# An antibody interface on a RidA family protein

One aspartate of the target stood out in the starting complex, where it lay between opposite charges: an arginine from one antibody chain and a glutamate from the other. The target was a RidA family protein from a Deltaproteobacteria bacterium, and the binder was an antibody Fv. None of these antibodies was made or assayed, so every structure and binding effect described here is a prediction.

Target sequence: MDIRRINPREWNCNAAVFGDLVFLSGMVADDKSQDMKGQTAQVLKKIDAVLAQAGTHKSRILSATVYMADASLKDAMNESWMAWVDRSNLPTRTAVGAVLTPGTMVEITVCAAK

Starting Fv: VH: QVQLTESGPGLVAPSQSLSITCTVSGFSLTDYEVHWVRQPPGKGLEWLVVIYWDDDKRYNSALKSRLSISKDNSKSQVFLKMNSLQTDDTAMYYCARSGLFAYWGQGTTLTVSS VL: DIELTQSPATLSVTPGDSVSLSCRASQSVGKTLHWYQQKSHESPRLLIKYATLLDSGIPSRFSGSGSGTDFTLSINSVETEDFGMYFCQQSRGYPRTFGGGTKLEIK

Here is the predicted structure of the unmutated complex.
């Protein structure tokens, strides 16, 4: 079974598709002048775009991992998450603190079904 | 080429109402929040209000009873209204984009004087 | 509300001096503390994001440090264009709040 790679670059790609499974790279916001709510909203838009390129949709997400530069800002991250998530098709989620590059407040990776 | 431009009446009598407009370009009001911040002559900065892309709003609690904010996405305009003006509302009024205020307008002066 | 206290209120220096400006928060803001410069008759200009990250186009003589409640803006070898007001601002919560400012002036 072949693996399709979406937007491959020097050392990673945006997504890998294997059969009915889609694995996304961790996504970060491009605009570091946004706060946690704003950066999360930008990340989720990027995830939507990559899922669409893979032929799927956020309603098909199986699992998500959310890395926060400051876990005490989880409520702000959740404001954007709750506005975006498909309430009829909730993924599993882990939300944890992590050291991220300076200015990056959030990074999210997902695995989805096609 | 993000730009914000404030326009307002300049001089207003006490007890009257302020209406000022922030016209934006280089970005969409469906993607970014806009804040209003004021600065009395020779003094520091005071945050007033924010409107988010989804019409969610937050107000400075000391001024909330006198403030309202709205926007027109298609005209790229944000509107600030303030009732019951007093002389200590005399200030430069700025609009600014994003939670980190990376982009500011040039400001519009409001003088409240009999 | 999260109160930000800046010190000193005024700092008089000669061009070429290195200086540090202090901002203290009444409760922890983590790294969500930002610095602005405002010159006479101008809008504020974002200098430092998230305590340490220079905004695009800001000279490398500016740097920021700190986390939690205590933050510092440093200018290595002050230039004549650096004189003006400096404000800190927190984005941890609402209301957004600013420090009272530090005036950097020529000695």
């Amino acid at each position: 079974m072949d693996i399709r790679r979406i937007n491959p670059r020097e050392w990673n790609c945006n997504a890998a598709v294997f059969g009915d499974l889609v694995f996304l790279s961790g996504m970060v916001a491009d605009d570091k002048s946004q706060d946690m709510k704003g950066q999360t909203a930008q990340v989720l838009k990027k995830i939507d775009a990559v899922l669409a390129q893979a032929g799927t949709h956020k309603s098909r997400i199986l699992s998500a991992t959310v890395y926060m530069a400051d876990a005490s800002l989880k409520d702000a991250m959740n404001e954007s998450w709750m506005a975006w998530v498909d309430r009829s098709n909730l993924p599993t989620r882990t939300a944890v603190g992590a050291v991220l590059t300076p200015g990056t407040m959030v990074e999210i990776t997902v695995c989805a079904a096609k | 080429q993000v730009q914000l431009t404030e326009s307002g009446p300049g001089l207003v009598a006490p007890s009257q109402s302020l209406s000022i407009t922030c016209t934006v370009s280089g970005f969409s009001l469906t993607d970014y929040e806009v804040h209003w911040v004021r600065q009395p002559p020779g003094k520091g900065l005071e945050w007033l209000v924010v409107i988010y892309w989804d019409d969610d709003k937050r107000y400075n609690s000391a001024l909330k009873s006198r403030l309202s904010i709205s926007k027109d996405n298609s005209k790229s305009q944000v509107f600030l209204k303030m009732n019951s003006l007093q002389t200590d509302d005399t200030a430069m009024y700025y609009c600014a984009r994003s939670g980190l205020f990376a982009y500011w307008g040039q400001g519009t002066t409001l003088t409240v004087s009999s | 509300d999260i109160e930000l206290t800046q010190s000193p209120a005024t700092l008089s220096v000669t061009p070429g001096d290195s200086v540090s400006l202090s901002c203290r928060a009444s409760q922890s803001v983590g790294k969500t503390l930002h610095w602005y410069q405002q010159k006479s008759h101008e809008s504020p200009r974002l200098l430092i994001k998230y305590a340490t990250l220079l905004d695009s186009g800001i000279p490398s003589r500016f740097s920021g440090s700190g986390s939690g409640t205590d933050f510092t803006l440093s200018i290595n070898s002050v230039e004549t264009e650096d004189f003006g007001m400096y404000f800190c601002q927190q984005s941890r919560g609402y209301p957004r709040t600013f420090g009272g400012g530090t005036k950097l002036e020529i000695k």

Numbering runs sequentially along each chain. Antibody residues are marked VH or VL, and unmarked residues belong to the target. Each mutant was compared with the parent, meaning the best design up to that point.

The aspartate was D35, paired with VL R96 and close to VH E33. It ended a stretch of target loop, D31 to D35, that met both antibody chains. On one side, CDR-H2 lay against helical residues K37, A41 and E79. On the other, VL reached loop residues D70, S72, G103 and M105.

## Around the target's S33 loop

With VH S98->T + VH G99->I, computed binding went down sharply. Both original CDR-H3 residues had only grazed S33 and Q34, with the glycine also near D35. The mutant could not be placed reliably on the target. Two β-branched side chains may have crowded the loop, but their effects could not be separated.

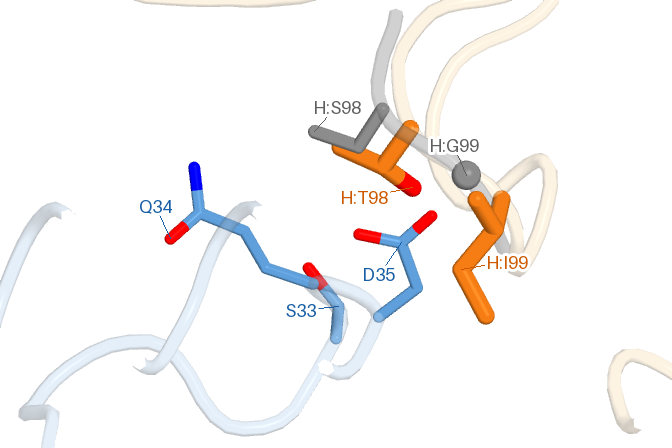
VH S98->T + VH G99->I beside target S33, Q34 and D35, with old side chains in gray, new ones in orange and target residues in blue. Each close-up shows one of several predicted models, with close polar atoms joined by dashes; only those that persist from model to model count as bonds in the text.

VL K49->D ranked far lower than the parent. This framework lysine had rested against S33, whereas the aspartate found no lasting partner. New contacts elsewhere, including a hydrogen bond from VL Y50 to the K32 backbone, did not compensate. A short, negative side chain probably suited this approach to an aspartate-bearing loop poorly.

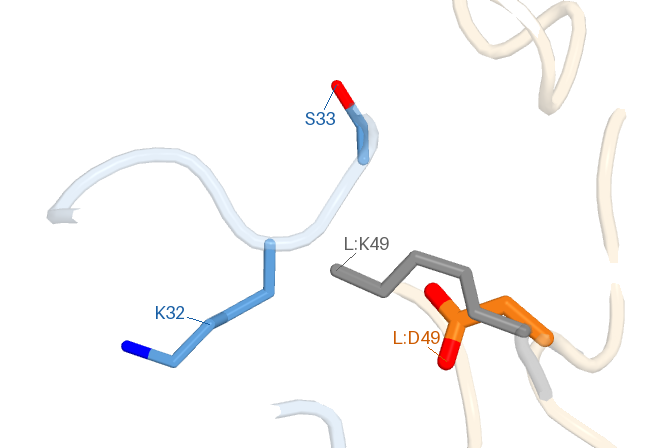
VL K49->D with target K32 and S33.

The model judged VH W53->F + VH L100->N + VL T32->S much less likely to bind. In the parent, the tryptophan had covered K37 and A41, the leucine had met S33, and the threonine had brushed L73 and M105. No dependable complex emerged for the mutant. Each edit removed nonpolar surface, which plausibly contributed.

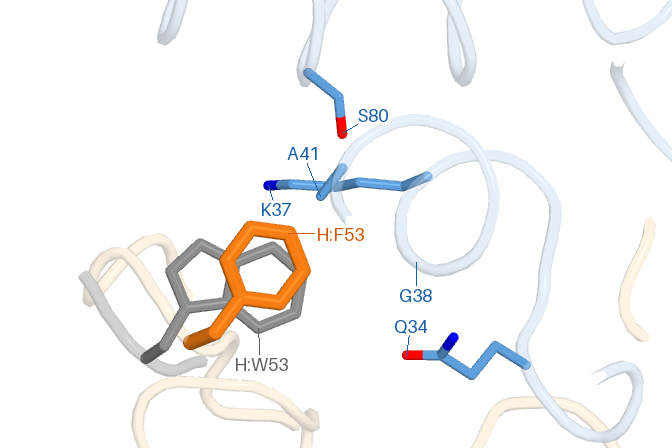
VH W53->F near target Q34, K37, G38, A41 and S80.

VH R97->N + VL L53->I left computed binding essentially unchanged. The asparagine gave up the salt bridge to target D31, while the isoleucine turned a glancing contact with P102 into a firmer one. VH S98 gained hydrogen bonds to S33, but VL R92 lost its salt bridge to D70. Gains and losses may have cancelled, and the starting design remained the parent.

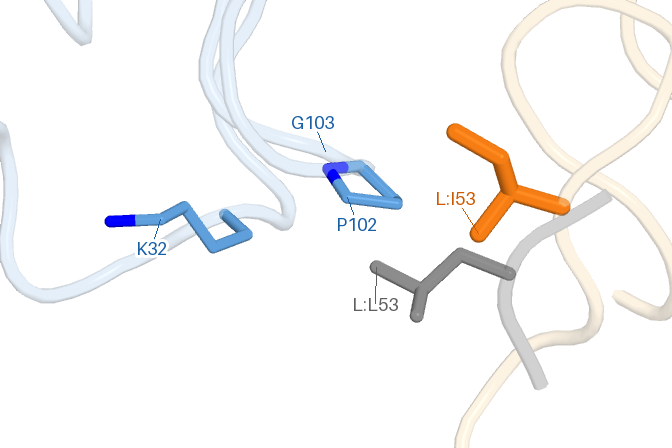
VL L53->I with target K32, P102 and G103.

VH G99->H + VH L100->V + VL T32->I was predicted to strengthen binding, and became the parent. Where glycine had hardly touched the target, histidine hydrogen-bonded to the backbone of S33 and Q34 and lay against Q34, D35 and M105. The valine kept the leucine's contact with S33 and added a hydrogen bond between the main chains. The isoleucine settled against M105, a natural partner for a hydrophobic side chain. VH Y52 also gained a hydrogen bond to D35, though VH W53 lost touch with A41 and VL K49 with S33. No single edit could be credited.

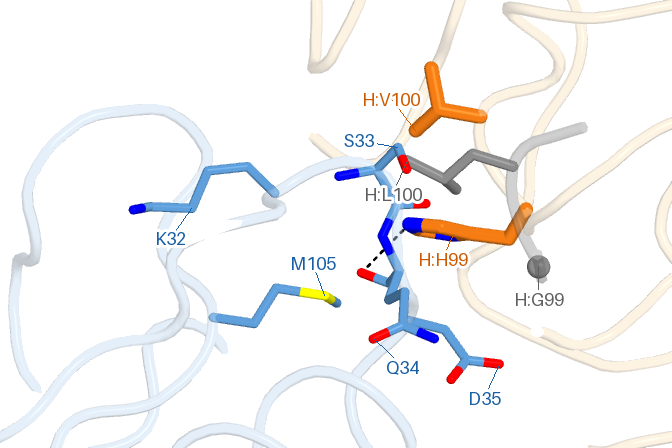
VH G99->H + VH L100->V with target K32, S33, Q34, D35 and M105.

A large drop in rank followed VH Y32->F + VH Y52->H + VH V100->T. The phenylalanine still touched target D31 and Q34 but lacked the hydroxyl that had bonded to D31. The histidine kept the hydrogen bond to D35 while losing the tyrosine's packing against D35 and K37. The threonine stayed beside S33 without the main-chain bond, and VH H99 slipped from M105. The edits looked conservative, yet each gave up an interaction.

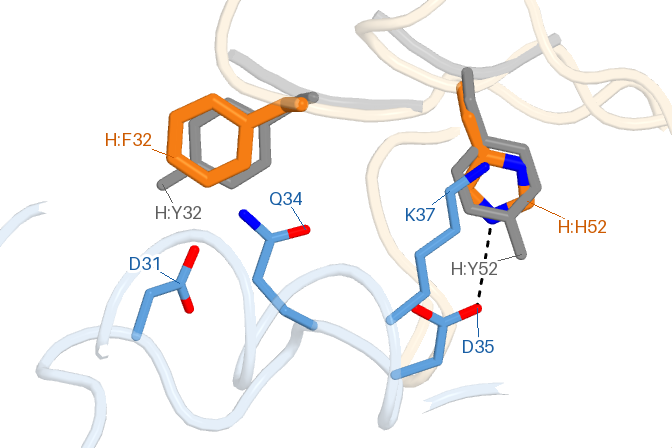
VH Y32->F + VH Y52->H with target D31, Q34, D35 and K37.

VH H99->S + VL T52->I ranked higher and was carried forward. The serine replaced the histidine's broad contacts with a main-chain hydrogen bond to S33. In CDR-L2, the isoleucine reached P102, where threonine had made no stable contact. Covering the nonpolar proline ring may have helped, as may a smaller residue in CDR-H3. The histidine's reach was evidently dispensable in this combination.

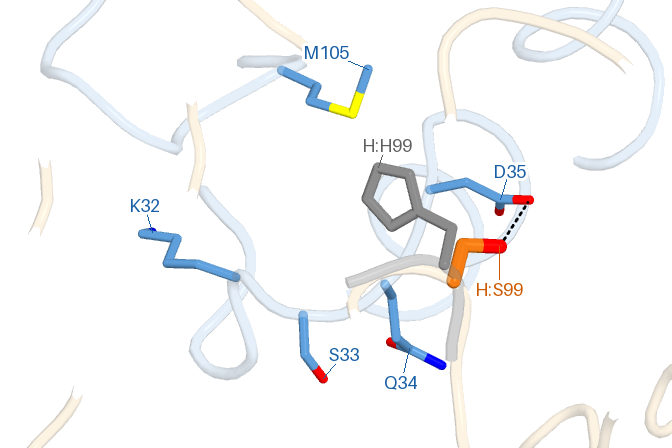
VH H99->S with target K32, S33, Q34, D35 and M105.

On its own, VL I32->V was predicted to weaken binding greatly. The isoleucine had lain against M105, and valine, shorter by a methylene group, scarcely reached it. A new hydrogen bond from VL Y50 to Q39 did not offset the change. This suggested that the position needed enough length to meet the methionine.

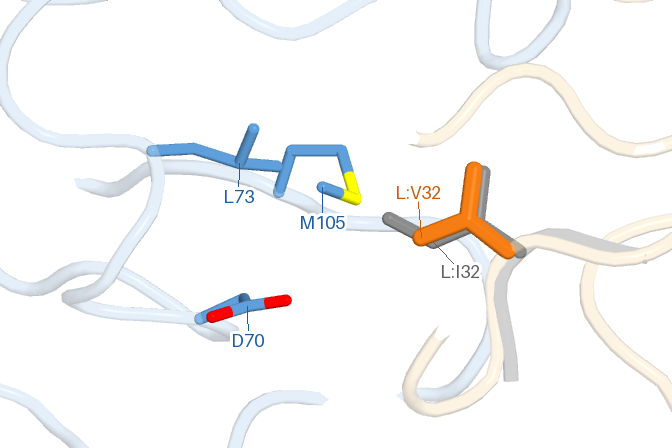
VL I32->V with target D70, L73 and M105.

Computed binding went up with VH S98->A, which became the parent. The serine had both touched S33 and hydrogen-bonded to it, and alanine kept only the touch. The contacts alone did not explain the gain. One possibility is that the bond did not repay the cost of stripping water from the hydroxyl.

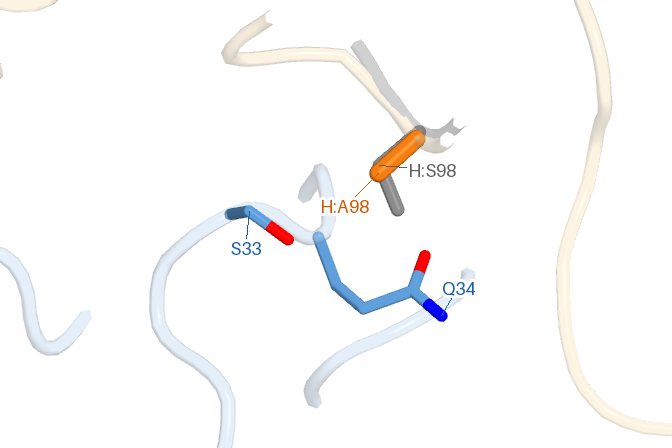
VH S98->A with target S33 and Q34.

## The aromatic residues flanking the loop

VH Y32->V + VL Y50->F ranked about level with the parent and was not kept. The valine lost the hydrogen bond and packing with target D31, and barely reached Q34. The phenylalanine stayed against K32 and G103 but lost M105 and the tyrosine's hydrogen bonds to the K32 and Q34 backbone. Meanwhile, VH R97 bonded to S33 and VH S99 met D35. Neither tyrosine hydroxyl appeared essential here, although the new contacts may have masked a cost.

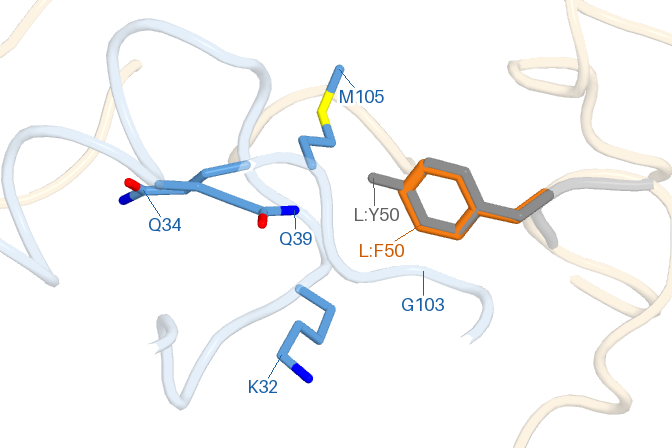
VL Y50->F with target K32, Q34, Q39, G103 and M105.

VH Y52->R + VH S99->G + VL Y50->P made binding far less likely, by the model. The original residues had held D35 and K37, the S33 backbone, and the surface around G103, respectively. The mutant's position on the target was too uncertain to interpret. An arginine beside K37 could have been repelled, and proline could have distorted CDR-L2.

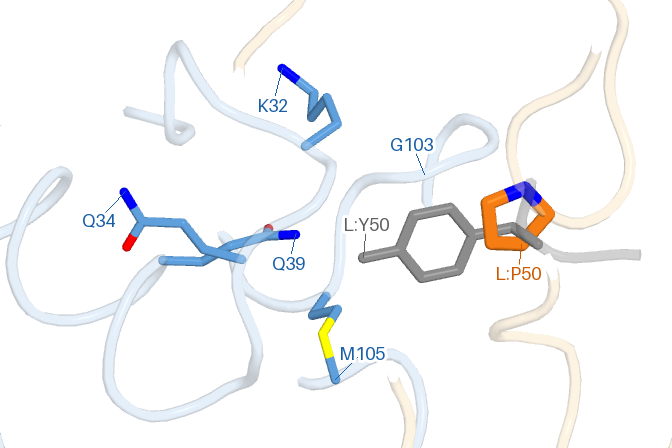
VL Y50->P with target K32, Q34, Q39, G103 and M105.

The single edit VL Y50->L ranked far lower. Leucine retained only G103 among the tyrosine's partners, losing K32, M105 and the backbone hydrogen bonds, while VH S99 gained contact with D35. Phenylalanine had also lacked those bonds but had been tolerated in its paired mutant. The comparison suggested that a flat ring spanning K32 and G103 mattered more than the hydroxyl.

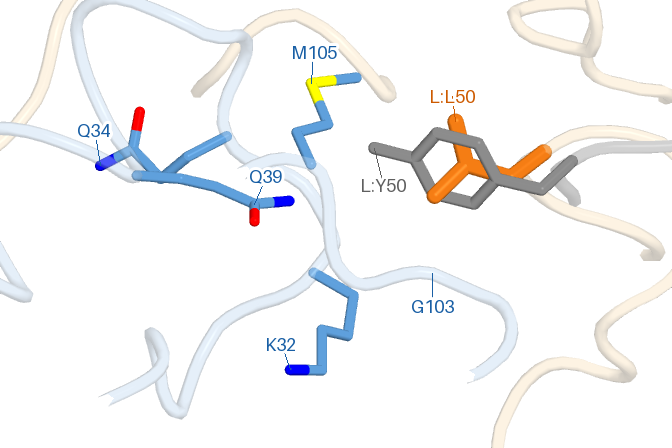
VL Y50->L with target K32, Q34, Q39, G103 and M105.

Computed binding fell steeply for VH Y52->W + VH R97->K. The lysine preserved the salt bridge to target D31. The tryptophan lay across D35, K37 and G38 but lost the tyrosine's hydrogen bond to D35, and neighbouring VH W53 lost its contact with G38. The larger ring was the more visible disturbance, though the lysine could not be excluded as a cause.

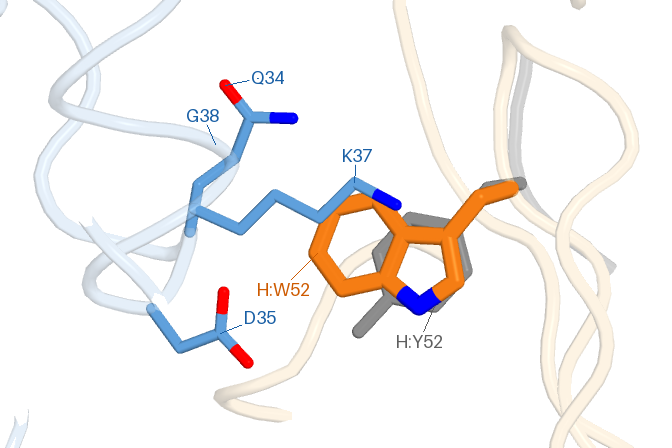
VH Y52->W with target Q34, D35, K37 and G38.

VH Y52->L + VH A98->S was likewise predicted to weaken binding substantially. Leucine kept the contact with K37 but could not hydrogen-bond to D35. The serine regained its bond to S33, reversing an edit that had been favorable on its own. Elsewhere, VH Y32 lost its bond to target D31, and VH R58 came near the like-charged K37. Both edits may have contributed.

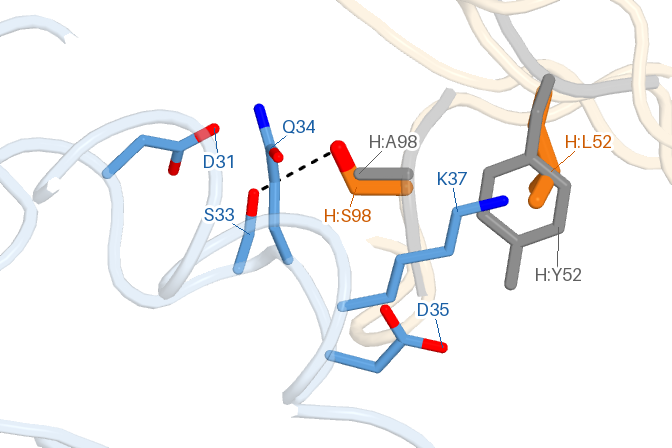
VH Y52->L + VH A98->S with target D31, S33, Q34, D35 and K37.

The model ranked VH Y32->N + VH D56->G + VL Y50->M far below the parent. The asparagine traded the tyrosine's contacts for a hydrogen bond to Q34. Glycine removed the salt bridge to K37, along with an unfavorable approach to E79. Methionine only skimmed G103, and VH D31 lost its backbone bond to Q34. The result was consistent with a need for a ring at VL position 50, without isolating it.

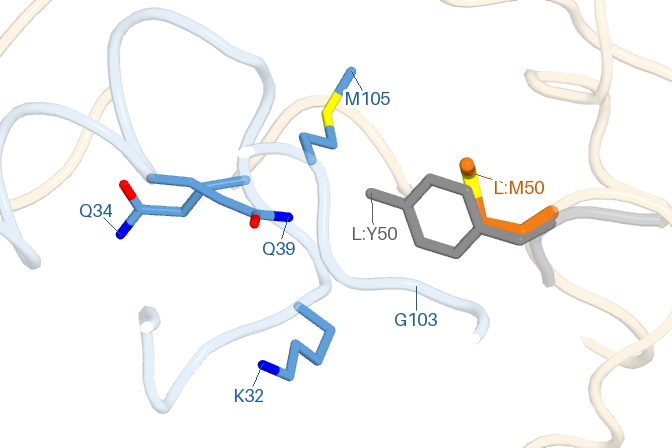
VL Y50->M with target K32, Q34, Q39, G103 and M105.

## The light-chain contacts and CDR-H3

VL L53->M + VL R96->Y made no appreciable difference to computed binding, and the parent stood. Methionine met P102 as leucine had. The tyrosine lost the salt bridge to D35 and hardly touched it, while VH E33 and VH A98 gained contacts with Q34 and VH S99 added a bond to the S33 backbone. Despite its striking position, the charge pair at D35 seemed replaceable.

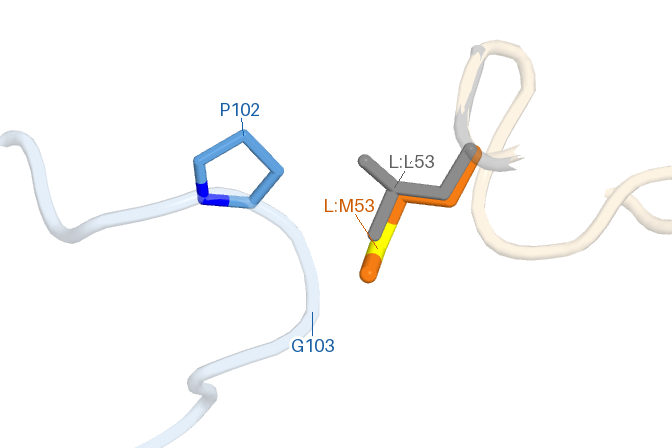
VL L53->M with target P102 and G103.

VH Y32->Q + VH V100->S + VL I32->V was much less likely to bind, by the model. The replaced residues had engaged target D31 and Q34, S33, and M105, respectively, and the mutant yielded no trustworthy binding geometry. The VL edit had already been strongly unfavorable alone, so little could be inferred about the VH edits.

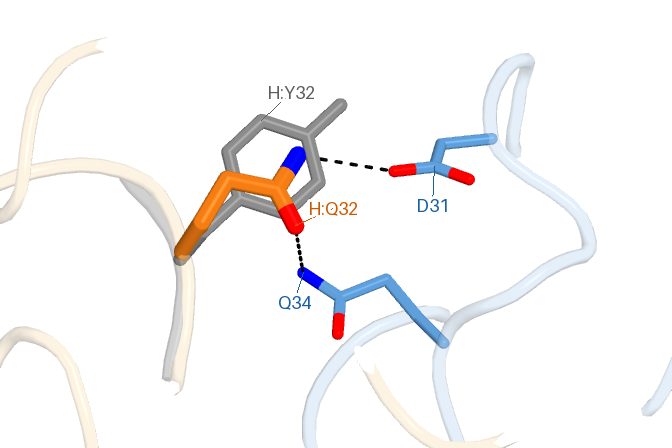
VH Y32->Q with target D31 and Q34.

VH S99->G ranked lower than the parent. Glycine kept the serine's main-chain hydrogen bond to S33, so the contacts offered no explanation. Its greater flexibility may have made that loop conformation more costly to hold.

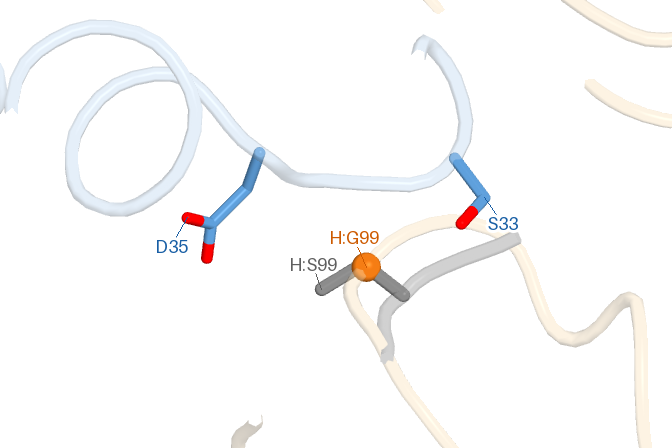
VH S99->G with target S33 and D35.

## What the target asked of a binder

The best design carried VH S98->A + VH G99->S + VH L100->V + VL T32->I + VL T52->I. It ranked far higher than the start, and its interface was predicted with confidence.

Final Fv: VH: QVQLTESGPGLVAPSQSLSITCTVSGFSLTDYEVHWVRQPPGKGLEWLVVIYWDDDKRYNSALKSRLSISKDNSKSQVFLKMNSLQTDDTAMYYCARASVFAYWGQGTTLTVSS VL: DIELTQSPATLSVTPGDSVSLSCRASQSVGKILHWYQQKSHESPRLLIKYAILLDSGIPSRFSGSGSGTDFTLSINSVETEDFGMYFCQQSRGYPRTFGGGTKLEIK

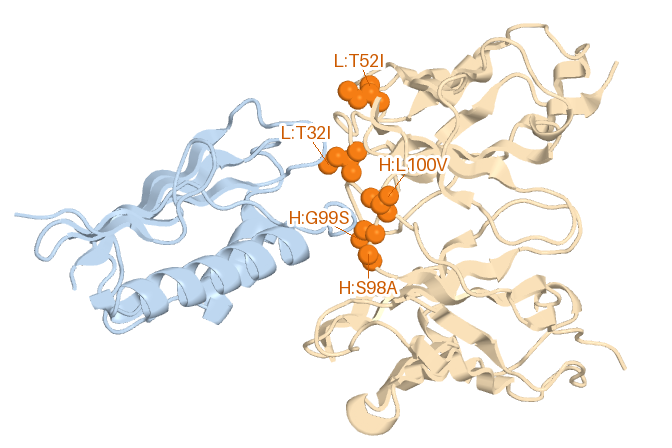
The whole final complex, with the target in pale blue, the binder in pale orange and side chains that differ from the start as orange spheres.

The predictions favored a compact CDR-H3 lying along the target's S33, with alanine at VH 98 and with serine and valine at VH 99 and VH 100 bonding main chain to main chain. Beside it they favored hydrophobic cover, above all isoleucine at VL 32 against M105. Aliphatic residues at VL 52 and VL 53 covered P102, though their separate value was not established.

Rings flanked this centre. VL 50 appeared to need an aromatic side chain across K32 and G103. At VH 52, tyrosine both bonded to D35 and lay against K37, and every replacement ranked far lower, always in company with other edits. In the best design, VH W53 covered K37 and G38, and VH D54 and VH D56 paired with K37. The salt bridges from VH R97 and VL R96, and the ring of VH Y32, could each be lost in a paired mutant without a net predicted penalty.

The clearest edits to avoid, by the model, were aspartate at VL 49, valine at VL 32, leucine at VL 50, glycine at VH 99 and a return to serine at VH 98. Overall, the predictions favored close fit around S33 and M105 over the retention of every polar contact.